# Editing a minibinder against the flavin reductase RutF

The binder covers a largely hydrophobic patch of beta strands and adjoining loops, with several aspartates along one side. This surface belongs to RutF, an NADH-FMN oxidoreductase of the flavin reductase (DIM6/NTAB) family from Streptomonospora nanhaiensis.

Target sequence: MPAEVVDSVRMRLIMGRFANGVAVVTSVDRSGRPQGFTSNAIASVSVEPPLLLVCVGRQARTLGAITASKAFAVNLLAAGGEELSRRFAGTGEDKFRGVRHRPSDRASGAPVLYADSVATVECVAVDFLDVADHVLVIGAPQAGAVYDRPALVYLQREYGSWRPGPPRAPRP

Starting binder, a helical design of 68 residues: MRRRVTREELEEVKALKRAMRALPPGSPERERLKRQLYAILIATIFQLAQNGASVEDLRESAEALRRA

Folding the sequences together gives this model.
């Protein structure tokens, strides 16, 4: 069947076929209030030295927090975090109500969602790259943790979970 | 894998900018092309990062895309 023209609706359908992990990117604003937003726009930039980037909308409150504190955390969500993901994707004032978190000692108090994550990384923001209506924030990890939990996955506008299977037996 | 924006990608961006500027300011079609252009710019930088581009490579590519 021949390919069809790609408009914005078709592009969203195509990209919905790409399974993603789900993260909450967190920081603290000038008044000490925690801020955060749900994202899957995170990339490793370098392993040596370790650097990552997060893509943040220019109008996001969390960007203001990151620019003020020069710090953020990336919290890769564990399975069961669907409601948390939806909450942090929204615009509500009460995103952190009932959410277990601790302030980062190494990243200027950025909230670390230790109870809801498969991994956390606490970063200092070392560069900001303007691209269109977003800012790409380059972070230098200062601390991190990994937890043995199933990951939260997002695919075709649905949440699911993933845990790697046991190693397969060698084949002859 | 590429770690910097390619000449082909720069030419595509230039063509989109020309198409956008040929439309009346504020028109719905121009706004649609602007959103399309912005999506391409962001996706391009993300792909370079996923390919292992250094911070300097990313900065240089973002600058080149802006100037195209």
């Amino acid at each position: 069947m021949p390919a069809e023209v790609v408009d914005s609706v078709r592009m969203r359908l195509i990209m919905g076929r790409f399974a993603n992990g789900v993260a909450v990117v967190t920081s603290v604003d000038r008044s000490g209030r925690p801020q955060g937003f749900t994202s899957n726009a995170i990339a490793s930039v370098s392993v040596e030295p370790p650097l990552l980037l997060v893509c943040v909308g220019r109008q996001a409150r969390t960007l203001g927090a990151i620019t003020a504190s020069k710090a953020f955390a990336v919290n890769l969500l564990a399975a069961g975090g669907e409601e948390l993901s939806r909450r942090f994707a929204g615009t509500g004032e009460d995103k952190f109500r009932g959410v277990r978190h601790r302030p980062s000692d190494r990243a200027s108090g950025a909230p670390v969602l230790y109870a809801d994550s498969v991994a956390t990384v606490e970063c200092v923001a070392v560069d900001f790259l303007d691209v269109a209506d977003h800012v790409l924030v380059i972070g230098a990890p200062q601390a991190g943790a990994v937890y043995d939990r199933p990951a939260l996955v997002y695919l075709q506008r649905e949440y699911g979970s993933w845990r790697p299977g046991p190693p397969r037996a060698p084949r002859p | 894998m590429r770690r910097r924006v390619t000449r082909e990608e720069l030419e595509e961006v230039k063509a989109l900018k020309r198409a956008m500027r040929a439309l009346p300011p504020g028109s719905p079609e121009r706004e649609r092309l602007k959103r399309q252009l912005y999506a391409i710019l962001i996706a391009t930088i993300f792909q370079l990062a996923q390919n292992g581009a250094s911070v300097e490579d990313l900065r240089e590519s973002a600058e080149a895309l802006r100037r195209a």

All structures and effects on binding here are a computer model's presumably sensible estimates, and none has been measured.

At the start, the binder's second helix lays Y38, I42 and I45 against the target's V131 to L136 stretch, and F46 against the neighbouring strands. From the third helix, L58 meets target V45, and R59 forms a salt bridge with target D127. Each mutant is made from, and compared with, the best design so far, called the baseline.

1. What does A53->F do in a loop of the binder? The mutant comes out ahead in the prediction and becomes the baseline. Phenylalanine only grazes target V45, as alanine does, while binder L58 loses its packing against that same valine. These contacts do not explain the gain.

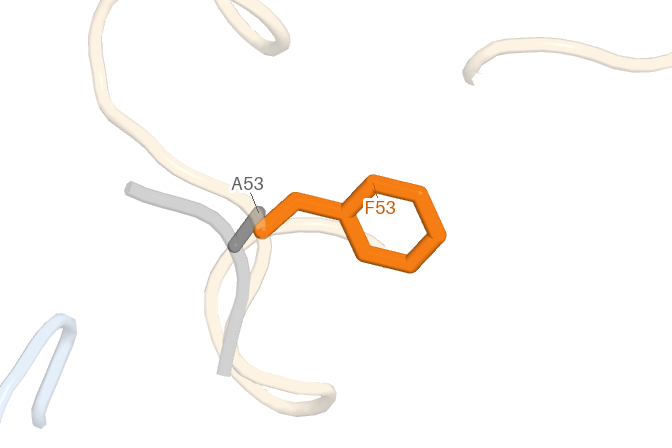
A53->F, with the old side chain gray and the new one orange; target residues, blue in the close-ups, are too distant to appear here. The close-ups each come from a single predicted structure, whose polar contacts are dashed; some don't hold up in repeat predictions, and the text doesn't count them.

2. How does A62->G fare in the third helix? It is predicted to be strongly deleterious. The alanine makes only glancing contact with target D130 and V131, yet with glycine the binder cannot be placed reliably. Glycine's flexibility may weaken the helix that presents other interface residues.

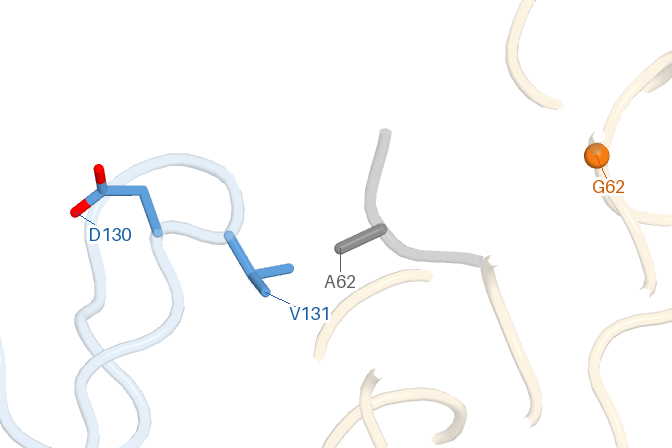
A62->G near target D130 and V131, with the mutant laid onto the baseline's pose.

3. What follows from L41->F in the second helix? This mutant falls behind in the prediction. Both side chains rest against target A132, so the ring finds no new partner and perhaps only adds hydrophobic bulk where little can be buried.

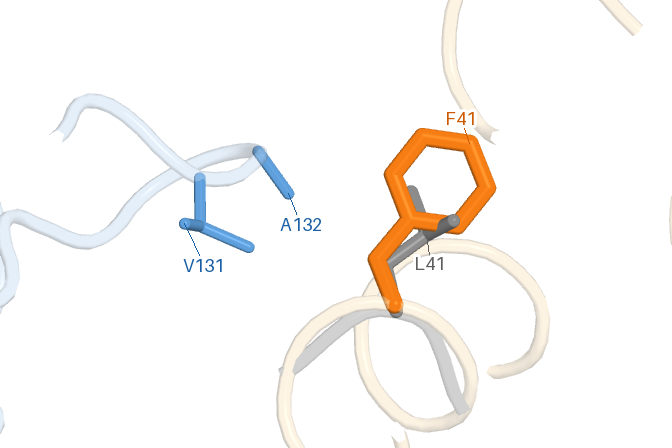
L41->F beside target V131 and A132.

4. Does V55->L, which adds one carbon in the third helix, make a difference? It comes out far behind in the prediction. In the baseline, valine fits against target D127 and I138, whereas the mutant has no dependable binding position. Leucine is longer and branches farther from the backbone, which may spoil a close fit.

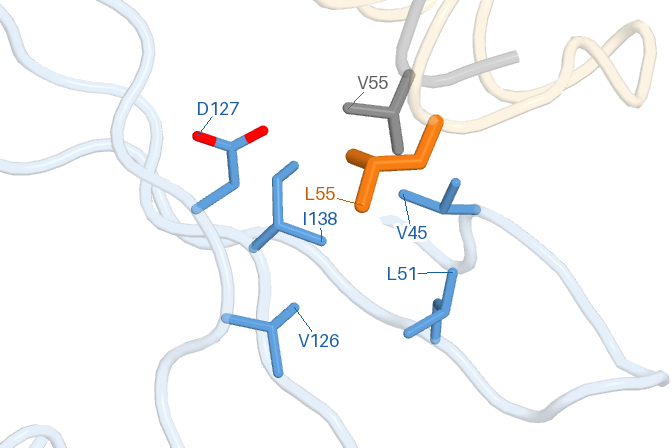
V55->L with target V45, L51, D127 and I138.

5. What is the effect of I42->F in the binder's second helix? A strongly deleterious one is predicted. Isoleucine lies against target H134, and with phenylalanine no convincing complex emerges. A broad, rigid ring is plausibly too large for this spot.

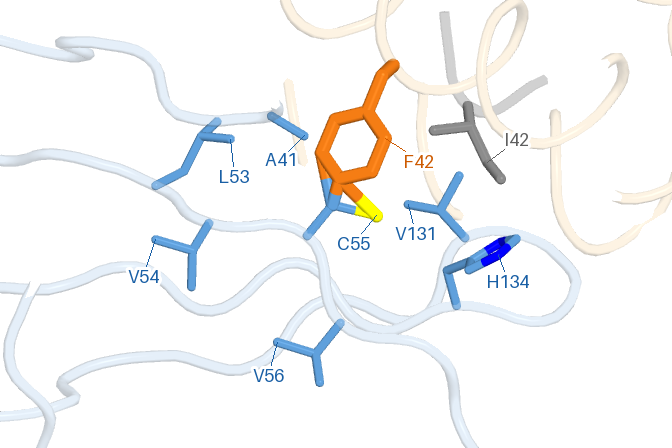
Binder edit I42->F among target residues including L53, C55, V131 and H134.

6. How does the second helix take Y38->V? The prediction puts the mutant far behind. Tyrosine covers A132 and D133 in a target loop, and the valine mutant's placement is uncertain. A short, purely nonpolar side chain may be a poor partner for this partly polar edge.

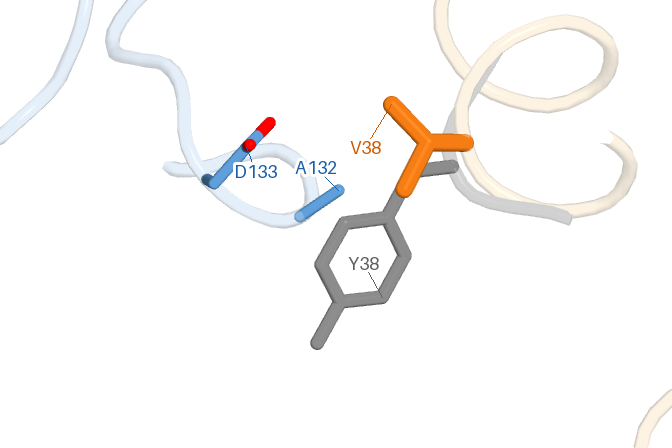
Y38->V by target A132 and D133, superimposed on the baseline's pose.

7. What happens with a flexible side chain, as in V55->M? The edit is predicted to be highly deleterious. Valine's packing on target D127 and I138 gives way to a complex that cannot be modelled with confidence. As with leucine, the longer chain may not fit, even though methionine bends easily.

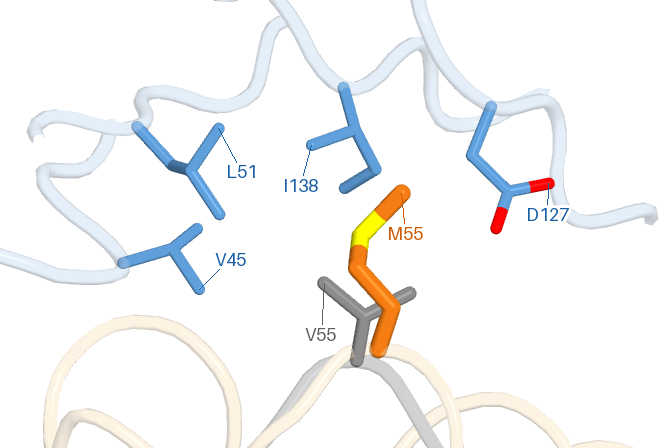
V55->M overlaid on the baseline's pose, with target V45, L51, D127 and I138.

8. What does a charge do in the binder edit I42->E? The mutant lands far behind in the prediction. No reliable arrangement replaces isoleucine's contact with target H134. Glutamate would probably be partly buried near target V131 and close to the acidic D133, a costly setting for a negative charge.

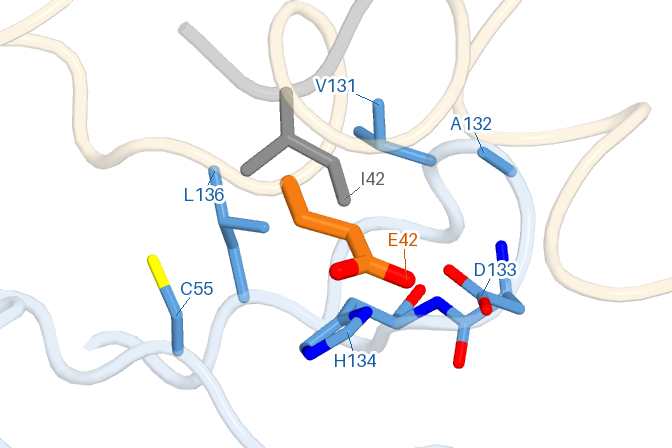
Binder edit I42->E on the baseline's pose, near target V131, D133, H134 and L136.

9. How do F46->V and R59->N fare together? The pair is predicted to be strongly deleterious. Binder F46 spans target A41, I42, A43, L53 and C55, while R59 pairs with target D127 and leans on L129. The mutant finds no clear position on the target. Shrinking the hydrophobic side chain or removing the positive charge could each be responsible, and their effects cannot be separated here.

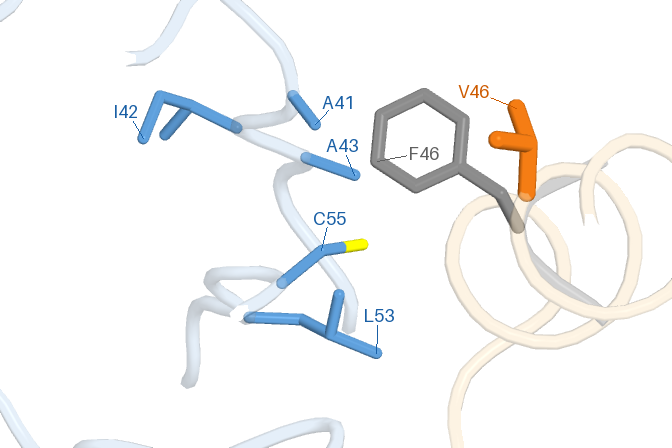
F46->V from the double mutant, laid onto the baseline's pose with target A41, I42, A43, L53 and C55.

10. What comes of combining Y38->M and A49->V in the second helix? This mutant comes out far behind in the prediction. In the baseline, tyrosine rests on target A132 and D133, and alanine just brushes target S44, V45 and L53. The mutant's docking is too uncertain to read. Losing the tyrosine, crowding the strands with valine, or both could account for it.

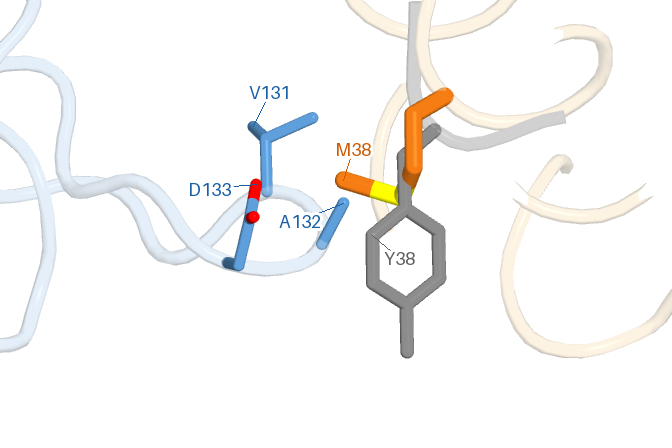
Y38->M from the double mutant, placed on the baseline's pose near target V131, A132 and D133.

11. Where does L58->F, in the third helix, leave the design? It ends up far behind in the prediction. The baseline's leucine sits against target L129, and the phenylalanine version yields no trustworthy complex. The ring may be too bulky to let this helix settle on the strand.

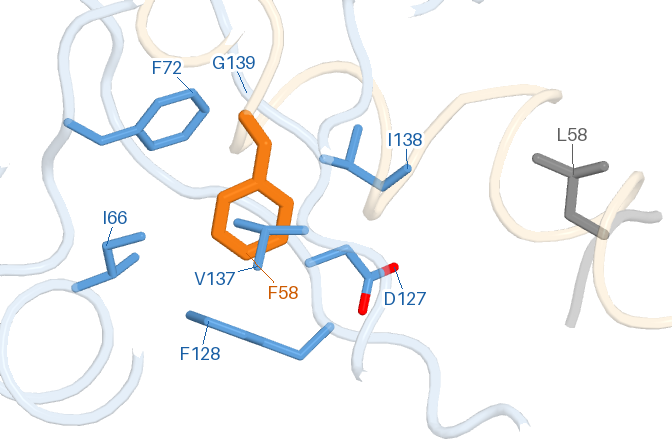
L58->F superimposed on the baseline's pose, with target residues including D127, F128 and I138.

12. How does an uncharged polar group do in the binder edit I42->N? It is predicted to be severely deleterious. Isoleucine's contact with target H134 is exchanged for an unresolved binding position. Asparagine is roughly similar in size, which suggests that this site needs nonpolar character as well as a suitable shape.

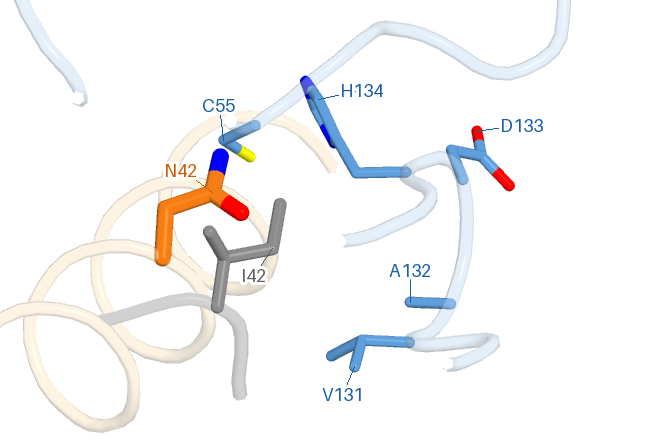
Binder edit I42->N with target C55, V131, A132, D133 and H134.

13. What does F46->I do in the second helix? The edit is predicted to be neutral, so the baseline keeps phenylalanine. The ring's broad contact with target A41, I42, A43, L53 and C55 dwindles to light touches on A43, L53 and L136. The contacts do not explain why this is tolerated, though a sizeable hydrophobic side chain may be enough.

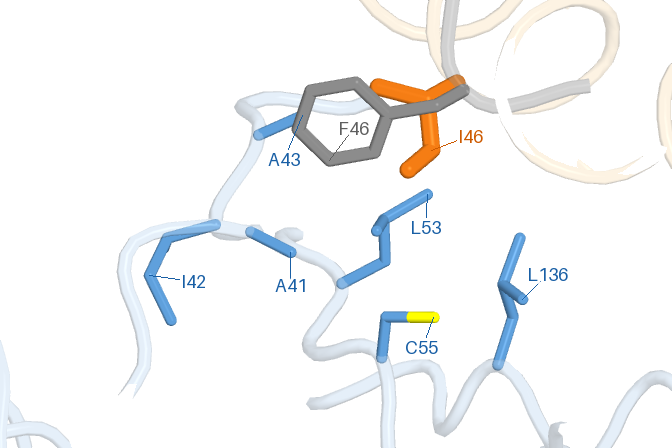
F46->I over target A41, I42, A43, L53, C55 and L136.

14. How does R59->W compare with the baseline? It trails far behind in the prediction. Arginine offers both a salt bridge to target D127 and packing against L129, and the tryptophan mutant cannot be docked with any certainty. The lost charge pair is a likely cause, although the ring's bulk could also matter.

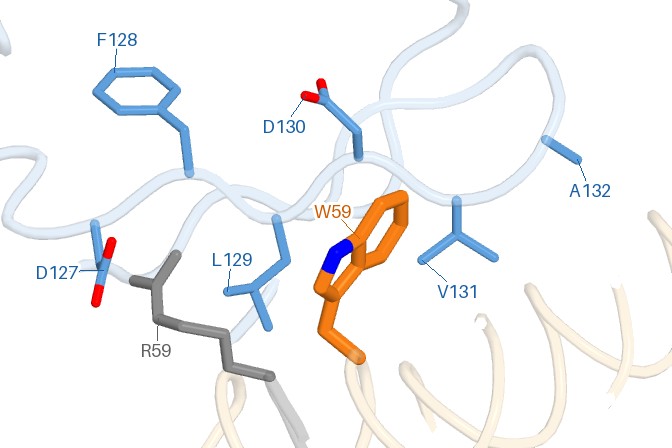
R59->W laid onto the baseline's pose, alongside target D127 through A132.

15. What changes with Q50->L in the second helix? The mutant comes out about level in the prediction and is not carried forward. Glutamine skims target A43 and S44, while leucine settles against A43. Closer contact with so small a side chain apparently adds little.

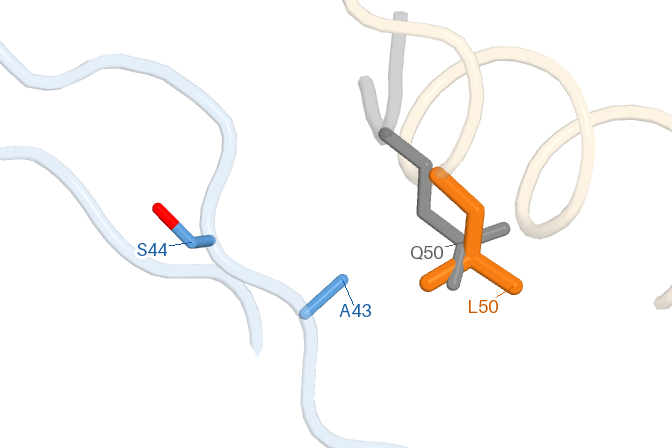
Q50->L next to target A43 and S44.

16. What does a smaller side chain do in V55->A? The prediction marks it as strongly deleterious. Alanine probably cannot fill valine's space against target D127 and I138, and no well-defined complex results. Taken with leucine and methionine, this suggests a narrow requirement for size and shape.

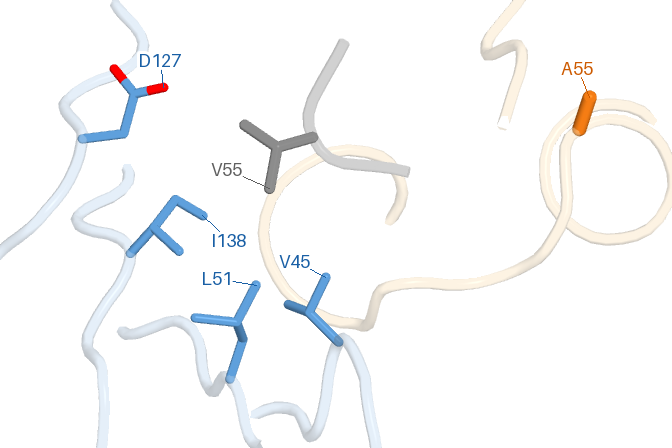
V55->A on the baseline's pose, with target V45, L51, D127 and I138.

17. What is the result of removing one carbon in the binder edit I42->V? It is predicted to be beneficial, and the mutant becomes the baseline. Valine keeps the contact with target H134 and also packs against V131. It stays nonpolar and beta-branched, unlike the glutamate and asparagine, and its compactness may let the helix sit more snugly than isoleucine or phenylalanine allows.

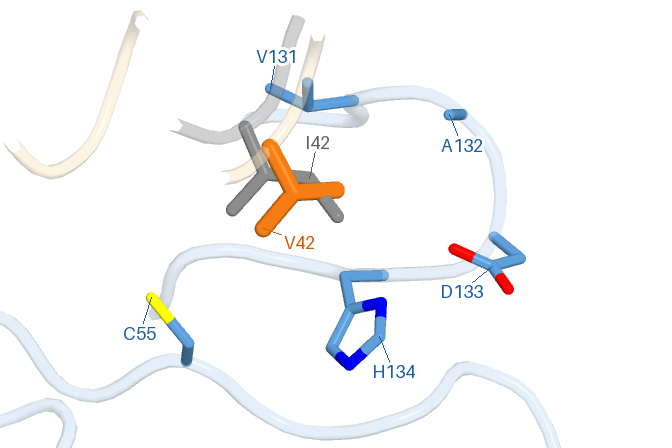
Binder edit I42->V with target C55, V131, A132, D133 and H134.

18. How does the polar edit L41->Q fare? The mutant comes out ahead in the prediction, so glutamine joins the baseline. It rests on target A132 just as leucine does, leaving no new contact to explain the gain. Since phenylalanine falls behind here, the position may be partly exposed and better served by a tip that can face water.

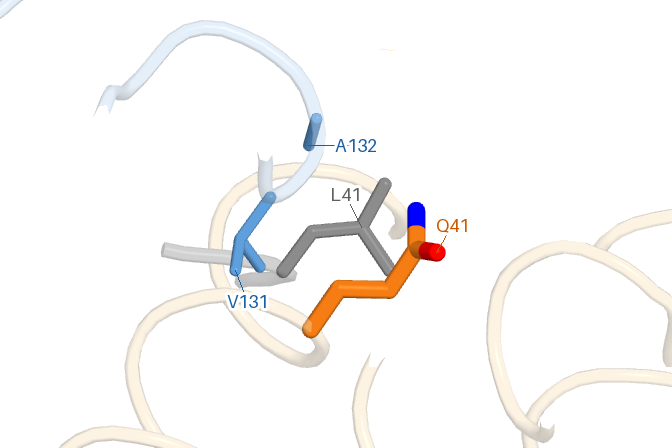
L41->Q beside target V131 and A132.

19. What happens when Y38->D is paired with F53->A, which restores the binder's original loop residue? Together they are predicted to be beneficial, and both are kept. Aspartate retains tyrosine's contacts with target A132 and D133, though it brings a like charge close to D133. Alanine, like phenylalanine, hardly reaches target V45. The contacts do not account for the improvement, and neither edit can be credited alone.

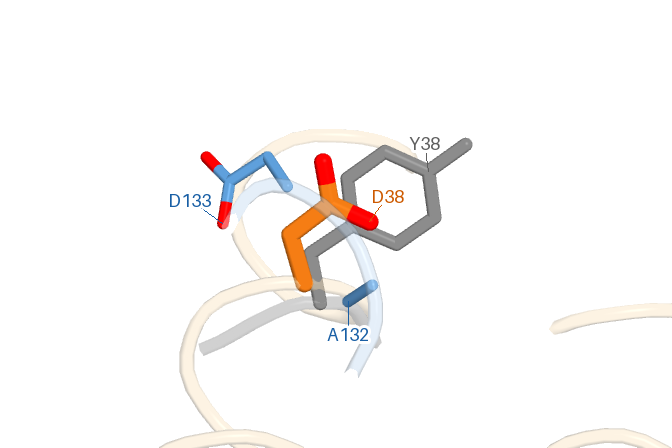
Y38->D from the double mutant, by target A132 and D133.

The best design overall carries Y38->D, L41->Q and I42->V relative to the start. It comes out far ahead of the starting binder in the prediction, and its interface is modelled with confidence.

Final sequence: MRRRVTREELEEVKALKRAMRALPPGSPERERLKRQLDAIQVATIFQLAQNGASVEDLRESAEALRRA

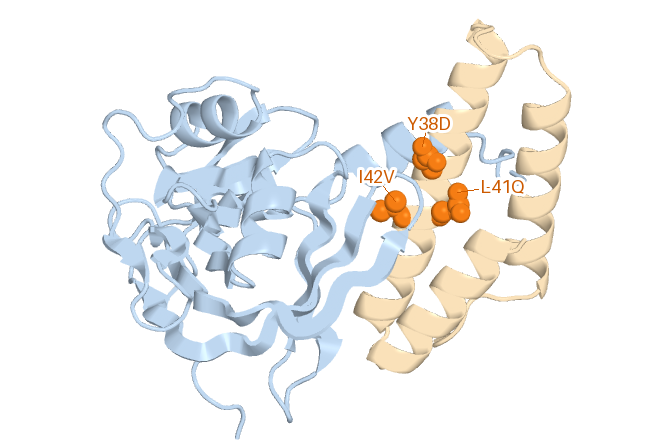
The whole final complex, with the target pale blue, the binder pale orange and the side chains that differ from the start as orange spheres.

Against this target, the predictions favor a closely fitted hydrophobic core on the binder's second helix. Position 42 does best with valine against target V131 and H134, and accepts isoleucine. Binder I45, which is never edited, lies on target V131 and L136. Position 46 suits a substantial hydrophobic residue over target A43 and L53, with phenylalanine and isoleucine about equal.

On the third helix, they favor valine at 55 against target I138, leucine at 58 against target L129, and arginine at 59 to pair with target D127. Beside the target's A132 loop, polar side chains have a place: glutamine is preferred at binder position 41, and aspartate works at 38, at least alongside alanine at 53.

The predictions argue against aromatic rings at binder positions 41, 42, 58 and 59, acidic or amide side chains at 42, valine at 38, glycine at 62, and either lengthening or shortening the valine at 55.